The target was a DNA-binding transcriptional regulator of the MarR family from Pseudarcicella hirudinis, possibly a single domain of that protein.

Target sequence: MTEDLKQKLMEFKSHRNKLMGRLLNKSYRYMSELANEYLSSLGYDGFKVGHLILLVNLDLDGTTNNELAKRANVTKQAMSKMVKELVEYGFIETAKHPKDARATIVTLTQAGGQFILDWKGCSLYIDKKIGEILGQEKLSVLKDILEELVTEVEAQGNNRPKFANDMQMVVKGNS

The binder was a nanobody, numbered here sequentially along its chain rather than by an antibody scheme.

Starting sequence: QVQLVESGGGLVQPGRSLRLSCAASGYSSGIMVAAWYRQAPGKQRELVASILSKKYIDYADSVKGRFTISRDNGKNTVYLQMNSLKPEDTAVYYCNVGANAYWGQGTQVTVSS

This is the structural model for those sequences.
Amino acid sequence: MTEDLKQKLMEFKSHRNKLMGRLLNKSYRYMSELANEYLSSLGYDGFKVGHLILLVNLDLDGTTNNELAKRANVTKQAMSKMVKELVEYGFIETAKHPKDARATIVTLTQAGGQFILDWKGCSLYIDKKIGEILGQEKLSVLKDILEELVTEVEAQGNNRPKFANDMQMVVKGNS
Amino acid sequence: QVQLVESGGGLVQPGRSLRLSCAASGYSSGIMVAAWYRQAPGKQRELVASILSKKYIDYADSVKGRFTISRDNGKNTVYLQMNSLKPEDTAVYYCNVGANAYWGQGTQVTVSS
């Protein structure tokens, strides 16, 4: 590696701490660690937080694999893997579509429903821990700013891609 | 593929204890939902105990206070501790993991003098 390239790389590294994408990614990684801690304390050890994207996109009366993949903006193969793992957890079950044997209908189980309710407390835990670091006023302002950004981008957008689920971004950032 | 292997069944006298184990292999995640069912000859399979996480545990009325379900995710294993066994506890006991997704082959428990 040339000395000129080394110098340019050193300059980049000294400024990257303030890049918005890096700040958001690191903050979301911390939030994911808190979520794992909370769920583990309830006995959900081994749950992959990135699989929440399936559960949050599931209709109570059932949703097909293909529609879930579409809603979550993931490949059919990635969604099929998530479905298999959530079946192993016991949080969902599958049945063949009555009019298309290749289509799978995914439904929430009683245990899956209870998990979603338990996960609701996870966001309160995350807010508590971040509030201990920043204070409640700064946390409230941060949430308002992020909400405004997301809302404005979505409002612009018949021709824009939908935001991926934030849990999907965390899973990809962790690999 | 997921396989469940049950062990710990046998013949015991009334009032004694047994501990059933159900080891899961080929399972890529921790056990979240598990249950024990039993089926006596000529009867329908019935739920004995169920567990979701560490928080939601249910027992059939006939076994409350005598049986304890537990799990050890470090070993991918579900347990049923059966104390104060009675002749009416005689049955084949089946492990279930992942709600209705996976079933063991069953282990015989016989309680007689």

The site on the target comprised a helix end and loop from Ser41 to Phe47, a second from Lys84 to Phe91, and the nearby Thr109, Ala111, Gln114 and Asp118. All structures and outcomes below were computed, and none was measured experimentally. Each trial was compared with the parent, the best design at that point, which was retained unless the variant improved on it.

In trial 1, Ser29Thr in CDR1 was predicted to be roughly neutral for binding. Ser29 had rested against the target's Tyr89. Threonine kept that contact and added a contact and a backbone hydrogen bond with Glu88, without evident benefit. The parent was retained.

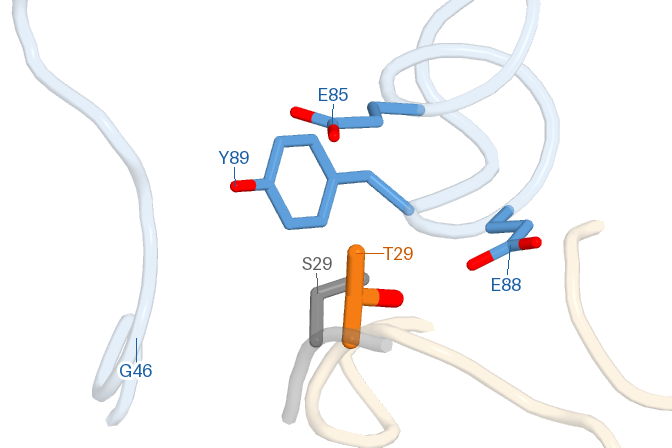
Ser29Thr near target Glu85, Glu88 and Tyr89, with the old side chain in gray, the new one in orange and target residues in blue. Throughout, dashed lines are the polar contacts of just the one model drawn; the text goes by what most predictions agree on, which may be fewer bonds.

In trial 2, Tyr56Phe in CDR2 severely impaired modelled binding. Tyr56 had lain against the target's Gln114 and Asp118 and hydrogen-bonded to both. The variant could not be placed reliably on the target. Since phenylalanine lacks only the hydroxyl, those polar bonds were probably important.

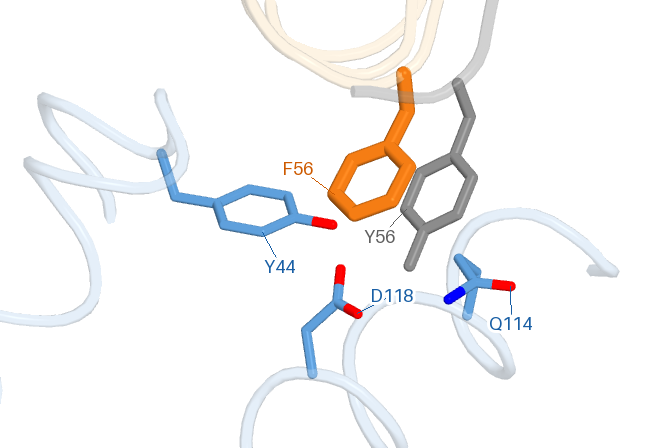
Tyr56Phe with target Tyr44, Gln114 and Asp118.

In trial 3, with Gly98Tyr + Tyr102His in CDR3, predicted binding fell sharply. Gly98 had only grazed the target's Val87 to Gly90 segment, while Tyr102 had leaned on Glu88. No dependable complex emerged, and the effects of the two mutations could not be separated.

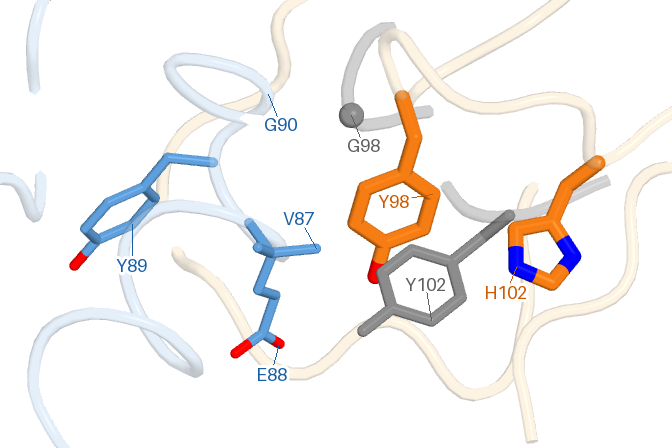
Gly98Tyr + Tyr102His beside target Val87, Glu88, Tyr89 and Gly90.

In trial 4, Gly98Tyr + Tyr102Phe strongly disfavoured the computed interaction. Keeping a six-membered ring at position 102, which had faced the target's Glu88, did not restore a credible binding mode. The shared Gly98Tyr was a plausible cause, though it was not tested alone.

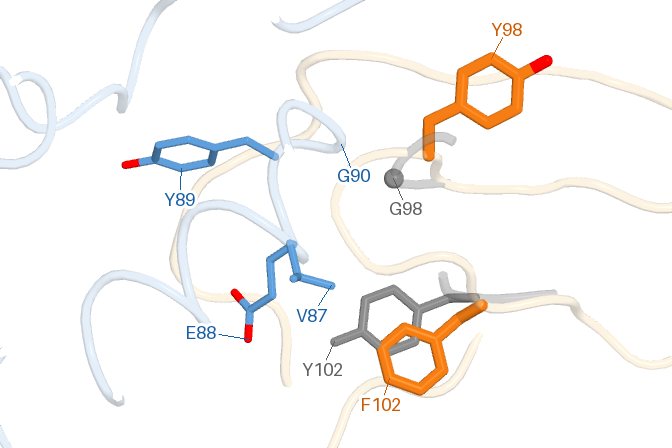
Gly98Tyr + Tyr102Phe laid onto the parent's pose, with target Val87 to Gly90.

In trial 5, Tyr27Ala in CDR1 raised predicted binding. Tyr27 had contacted the target's Glu88 and hydrogen-bonded to its backbone, whereas alanine scarcely reached it. Elsewhere, binder Val2 met Glu88, Ser29 met Glu85, and Val33 formed a backbone hydrogen bond with Tyr89, while Lys54 lost its hold on Leu42 and Gly43. Removing the ring may have let CDR1 settle more favourably against the helix end. This variant became the parent.

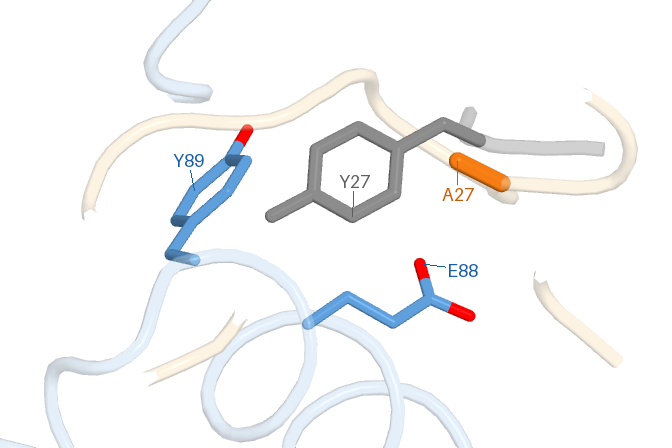
Tyr27Ala beside target Glu88 and Tyr89.

In trial 6, the Leu52Tyr + Ala101Pro variant lost much of its predicted affinity. Leu52, in CDR2, had fitted among the target's Tyr44, Phe91, Ala111 and Gln114, and Ala101, in CDR3, had only brushed Val87. The variant's placement was uncertain. Tyrosine may have overfilled the leucine's space, or proline may have distorted CDR3.

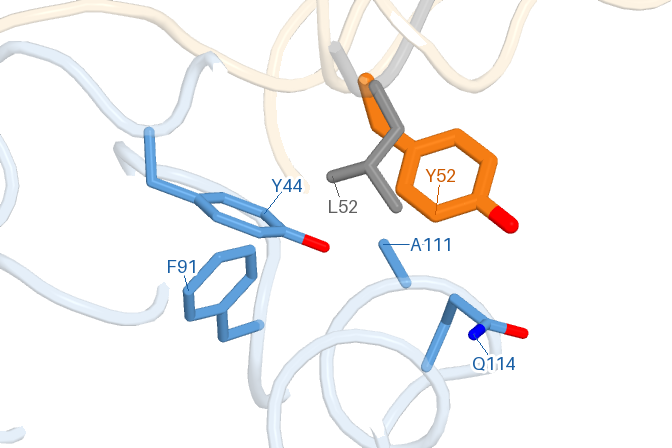
Leu52Tyr among target Tyr44, Phe91, Ala111 and Gln114.

In trial 7, Ala27Lys + Met32Tyr in CDR1 was a predicted downgrade. Lysine, like alanine, stayed at the margin of the target's Glu88 and formed no salt bridge. Met32 had occupied a largely aromatic patch of Tyr44, Gly46, Phe47, Tyr89 and Phe91. Tyrosine kept the aromatic contacts and hydrogen-bonded to the backbone of Asp45 and Phe47, but binder Leu52 lost Phe91, and a backbone hydrogen bond to Glu88 shifted from Ser28 to Ser29.

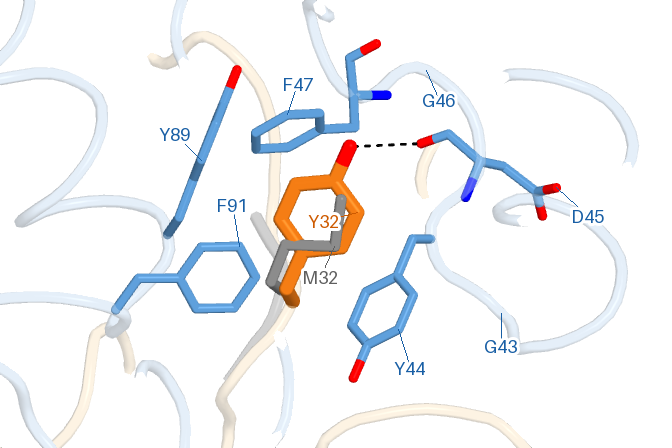
Met32Tyr with target Tyr44, Asp45, Phe47, Tyr89 and Phe91.

In trial 8, Ser28Asp + Lys54Arg weakened modelled binding. Ser28, in CDR1, had touched the target's Glu85 and made a backbone hydrogen bond to Glu88. Aspartate kept that bond and formed a salt bridge with Lys84, but brought its negative charge close to Glu88. In CDR2, Arg54 replaced the lysine's hydrogen bond to the Ser41 backbone with one to Ser40, and paired with Asp45. Binder Val33 and Leu52 both lost Phe91. Repulsion and poorer packing may have outweighed the new salt bridges.

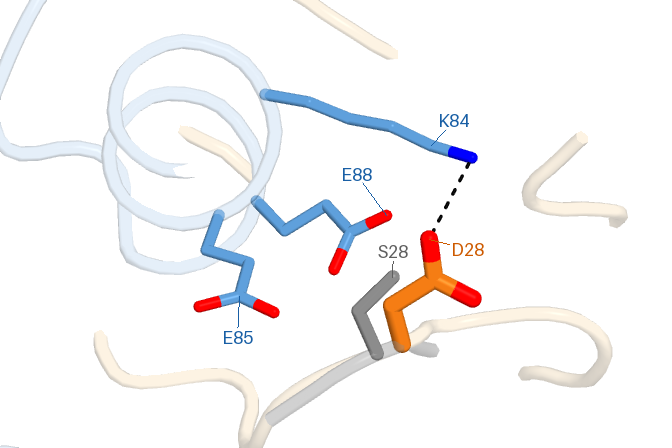
Ser28Asp with target Lys84, Glu85 and Glu88.

In trial 9, with Gly98Ala alone, predicted binding dropped steeply. Although the glycine had made only marginal contact with the target's Val87 to Gly90, adding a methyl group left no trustworthy model of the complex. This suggested that the position either had no room for a side chain or needed a backbone shape suited to glycine.

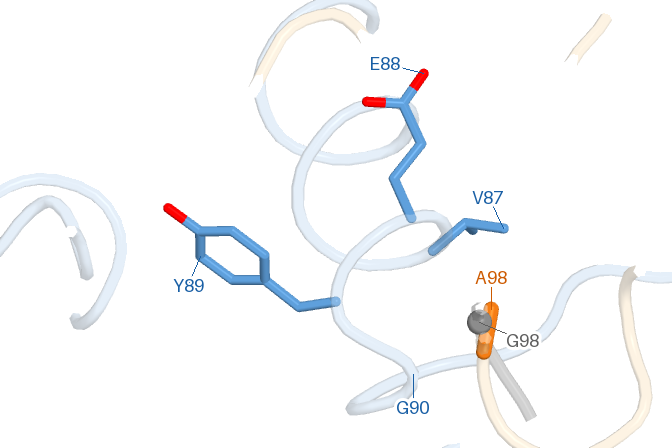
Gly98Ala beside target Val87, Glu88, Tyr89 and Gly90.

In trial 10, Met32Tyr alone disfavoured the computed interaction. Tyrosine again took methionine's place in the aromatic patch and hydrogen-bonded to the backbone of the target's Asp45 and Phe47. However, binder Ser29, Val33 and Leu52 lost packing against Glu85, Tyr89 and Phe91, respectively. Accommodating the hydroxyl may have displaced these neighbours, and this mutation could account for the decline in trial 7.

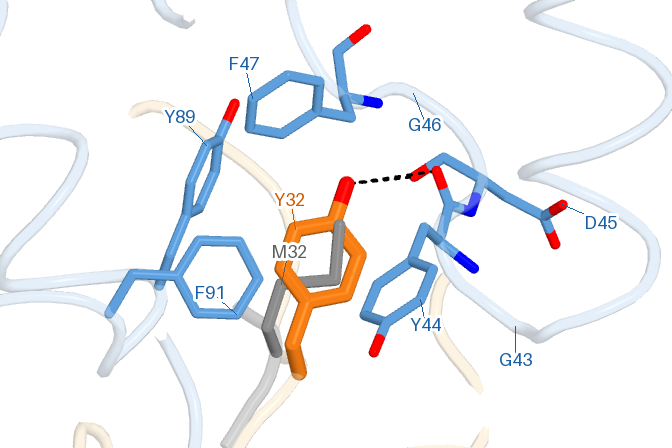
Met32Tyr among target Tyr44 to Phe47, Tyr89 and Phe91.

In trial 11, Ala27Pro + Ser29Asp lowered predicted binding greatly. Ala27 had been peripheral to the target's Glu88, and Ser29 had sat against Glu85 and Tyr89. The variant adopted no well-defined position. An aspartate near these glutamates could have been repelled, or proline could have constrained CDR1.

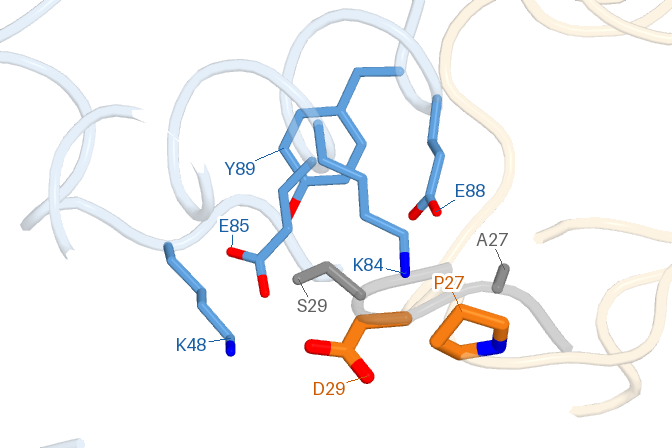
Ala27Pro + Ser29Asp laid onto the parent's pose, near target Lys84, Glu85, Glu88 and Tyr89.

In trial 12, the Ser28Asp + Gly98Glu variant suffered a large loss of predicted affinity. Both original residues had been near the target's Glu88, and their acidic replacements yielded no reliable complex. Because Asp28 had still allowed a defined interface in trial 8, the loss of Gly98 was the likelier main cause.

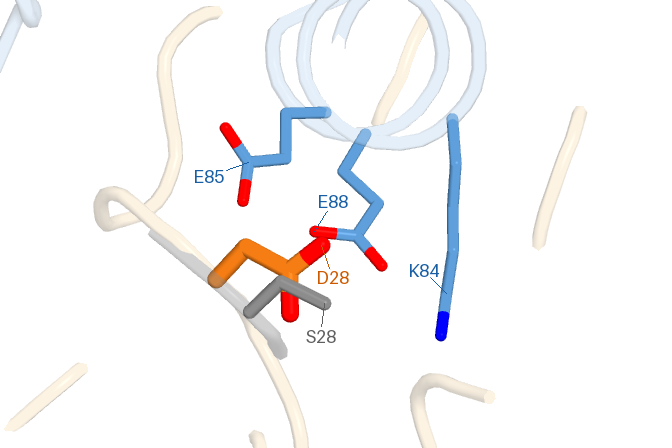
Ser28Asp laid onto the parent's pose, with target Lys84, Glu85 and Glu88.

In trial 13, Gly98His was a major downgrade in modelled binding. Replacing the glycine beside the target's Val87 to Gly90 again left the binding mode unresolved. With alanine and histidine each failing alone, the presence of a side chain appeared to matter more than its chemistry.

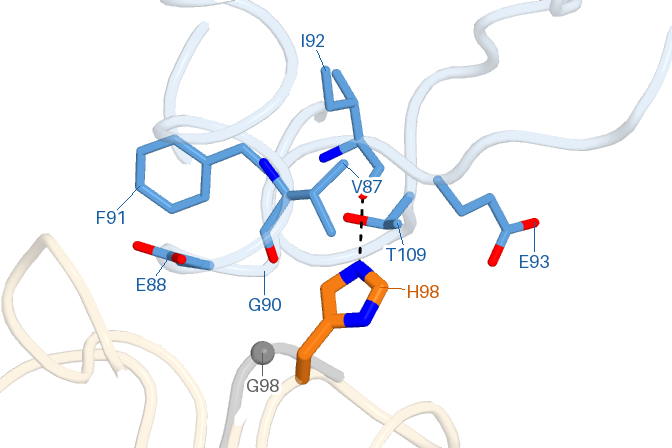
Gly98His with target Val87, Glu88, Gly90, Glu93 and Thr109.

In trial 14, Tyr56Lys left predicted binding essentially unaltered. Lysine still lay along the target's Gln114 and Asp118, and replaced the tyrosine's hydrogen bonds with a salt bridge to Asp118. Binder Ser28 gained a hydrogen bond to Lys84, Val33 reached Ala111, and Lys54 bonded to the Gly43 backbone as Arg71 released it. Together with trial 2, this suggested that position 56 needed a polar partner for Asp118 more than a ring. Tyr56 was retained.

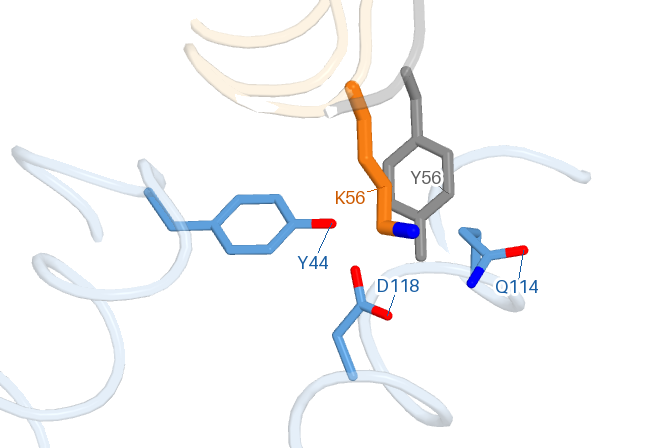
Tyr56Lys with target Tyr44, Gln114 and Asp118.

In trial 15, with Ser29Phe + Ser53Val, computed binding fell drastically. Ser29 had contacted the target's Glu85 and Tyr89, while Ser53, in CDR2, had touched Gly43 and hydrogen-bonded to the Leu42 backbone. No convincing arrangement was found for the variant. Either larger, nonpolar side chain could have crowded the interface.

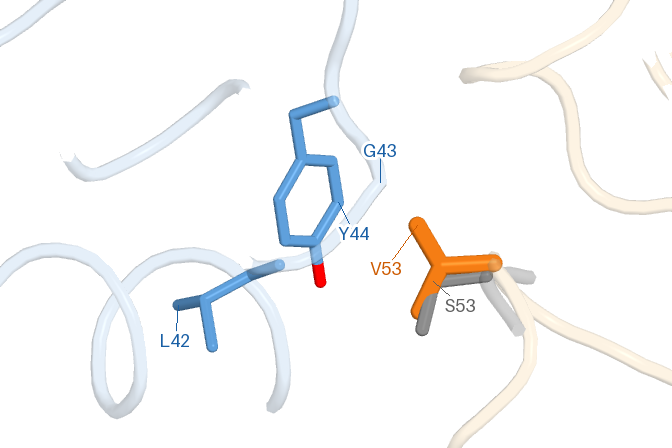
Ser53Val beside target Leu42, Gly43 and Tyr44.

In trial 16, Met32Phe + Ser53Gly favoured the predicted interaction. Phenylalanine took over methionine's contacts with the target's Tyr44, Phe47, Tyr89 and Phe91 and also reached Asp45. Glycine gave up the serine's hydrogen bond to Leu42, but binder Lys54 regained its backbone bond to Leu42 and its contact with Gly43. Val33 gained Ala111 and lost packing against Tyr89, and Leu52 lost Phe91. A ring without a hydroxyl may have suited the aromatic patch, and glycine may have let CDR2 approach more closely, but neither was tested alone. Both were carried into the new parent.

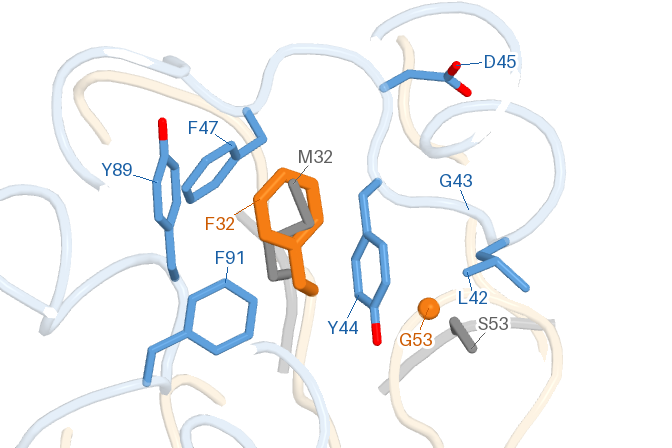
Met32Phe + Ser53Gly with target Leu42, Gly43, Tyr44, Phe47, Tyr89 and Phe91.

In trial 17, Gly30Asn + Lys55Val increased modelled binding. Both original residues had been marginal, Gly30 of CDR1 near the target's Glu88 and Tyr89, and Lys55 of CDR2 near Leu42. Asparagine hydrogen-bonded to the Asp45 backbone and valine made a hydrophobic contact with Leu42, although binder Lys54 no longer touched Gly43. Either new contact could have produced the gain, and the pair entered the parent.

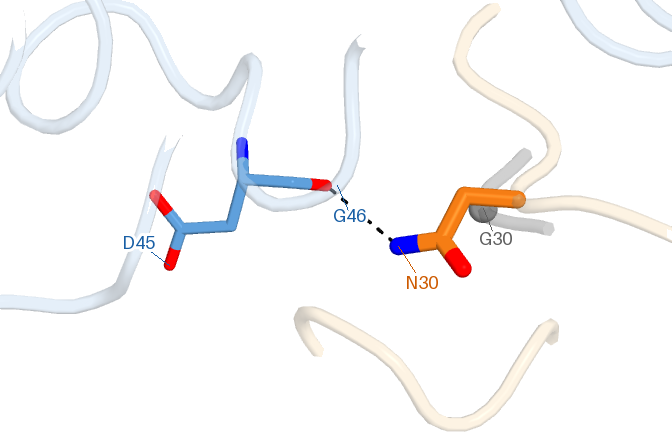
Gly30Asn beside target Asp45 and Gly46.

In trial 18, the Phe32Arg variant lost a great deal of predicted affinity. Arginine still reached the target's Tyr44, Tyr89 and Phe91 and hydrogen-bonded to the Asp45 backbone, but lacked phenylalanine's contacts with Gly46 and Phe47 and its backbone bond with Tyr89. Binder Asn30 lost its bond to Asp45, and Ser29 lost its Glu85 contact and its backbone bond to Glu88. A charged group appeared poorly suited to this patch.

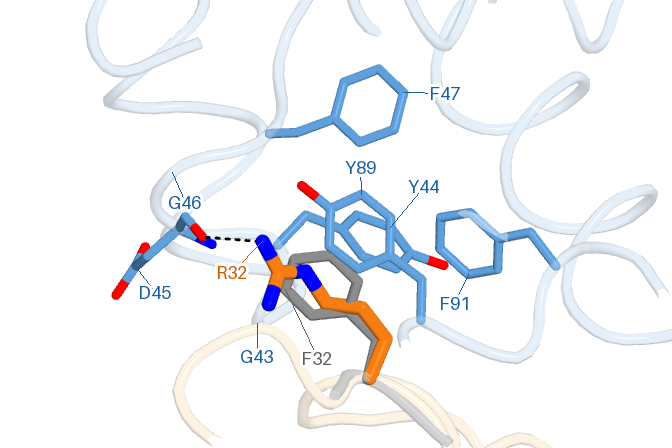
Phe32Arg among target Tyr44, Asp45, Phe47, Tyr89 and Phe91.

The best design overall came from trial 17 and carried Tyr27Ala + Gly30Asn + Met32Phe + Ser53Gly + Lys55Val. It was predicted to bind far better than the starting nanobody, with a confidently modelled interface.

Final sequence: QVQLVESGGGLVQPGRSLRLSCAASGASSNIFVAAWYRQAPGKQRELVASILGKVYIDYADSVKGRFTISRDNGKNTVYLQMNSLKPEDTAVYYCNVGANAYWGQGTQVTVSS

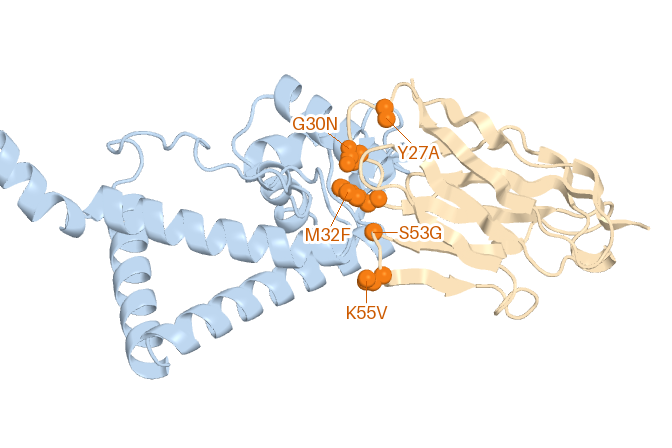
The final complex, with the target in pale blue, the binder in pale orange and the side chains that differ from the start as orange spheres.

Overall, the predictions favoured a nonpolar side chain at binder position 32, phenylalanine in the best design, against the target's Tyr44, Phe47, Tyr89 and Phe91, flanked by Val33 and Leu52 towards Ala111. They favoured small CDR1 residues along Glu85 to Tyr89, namely alanine at 27, serine at 28 and serine or threonine at 29. Position 56 called for a hydrogen-bond donor or positive charge facing Gln114 and Asp118, and position 98 for glycine. Asn30 bonding to the Asp45 backbone, with Gly53 and Val55 beside Leu42, completed the preferred interface, though these were tested only in pairs.

The predictions disfavoured every side chain tried at 98, tyrosine or arginine at 32, and phenylalanine at 56. On the weaker evidence of paired mutations, they also argued against acidic residues near the target's Glu85 and Glu88, added bulk at 29, 52 or 53, and proline at 27 or 101. New hydrogen bonds and salt bridges did not raise predicted binding in the variants that also lost packing on the aromatic patch while adding a polar group at 28 or 32.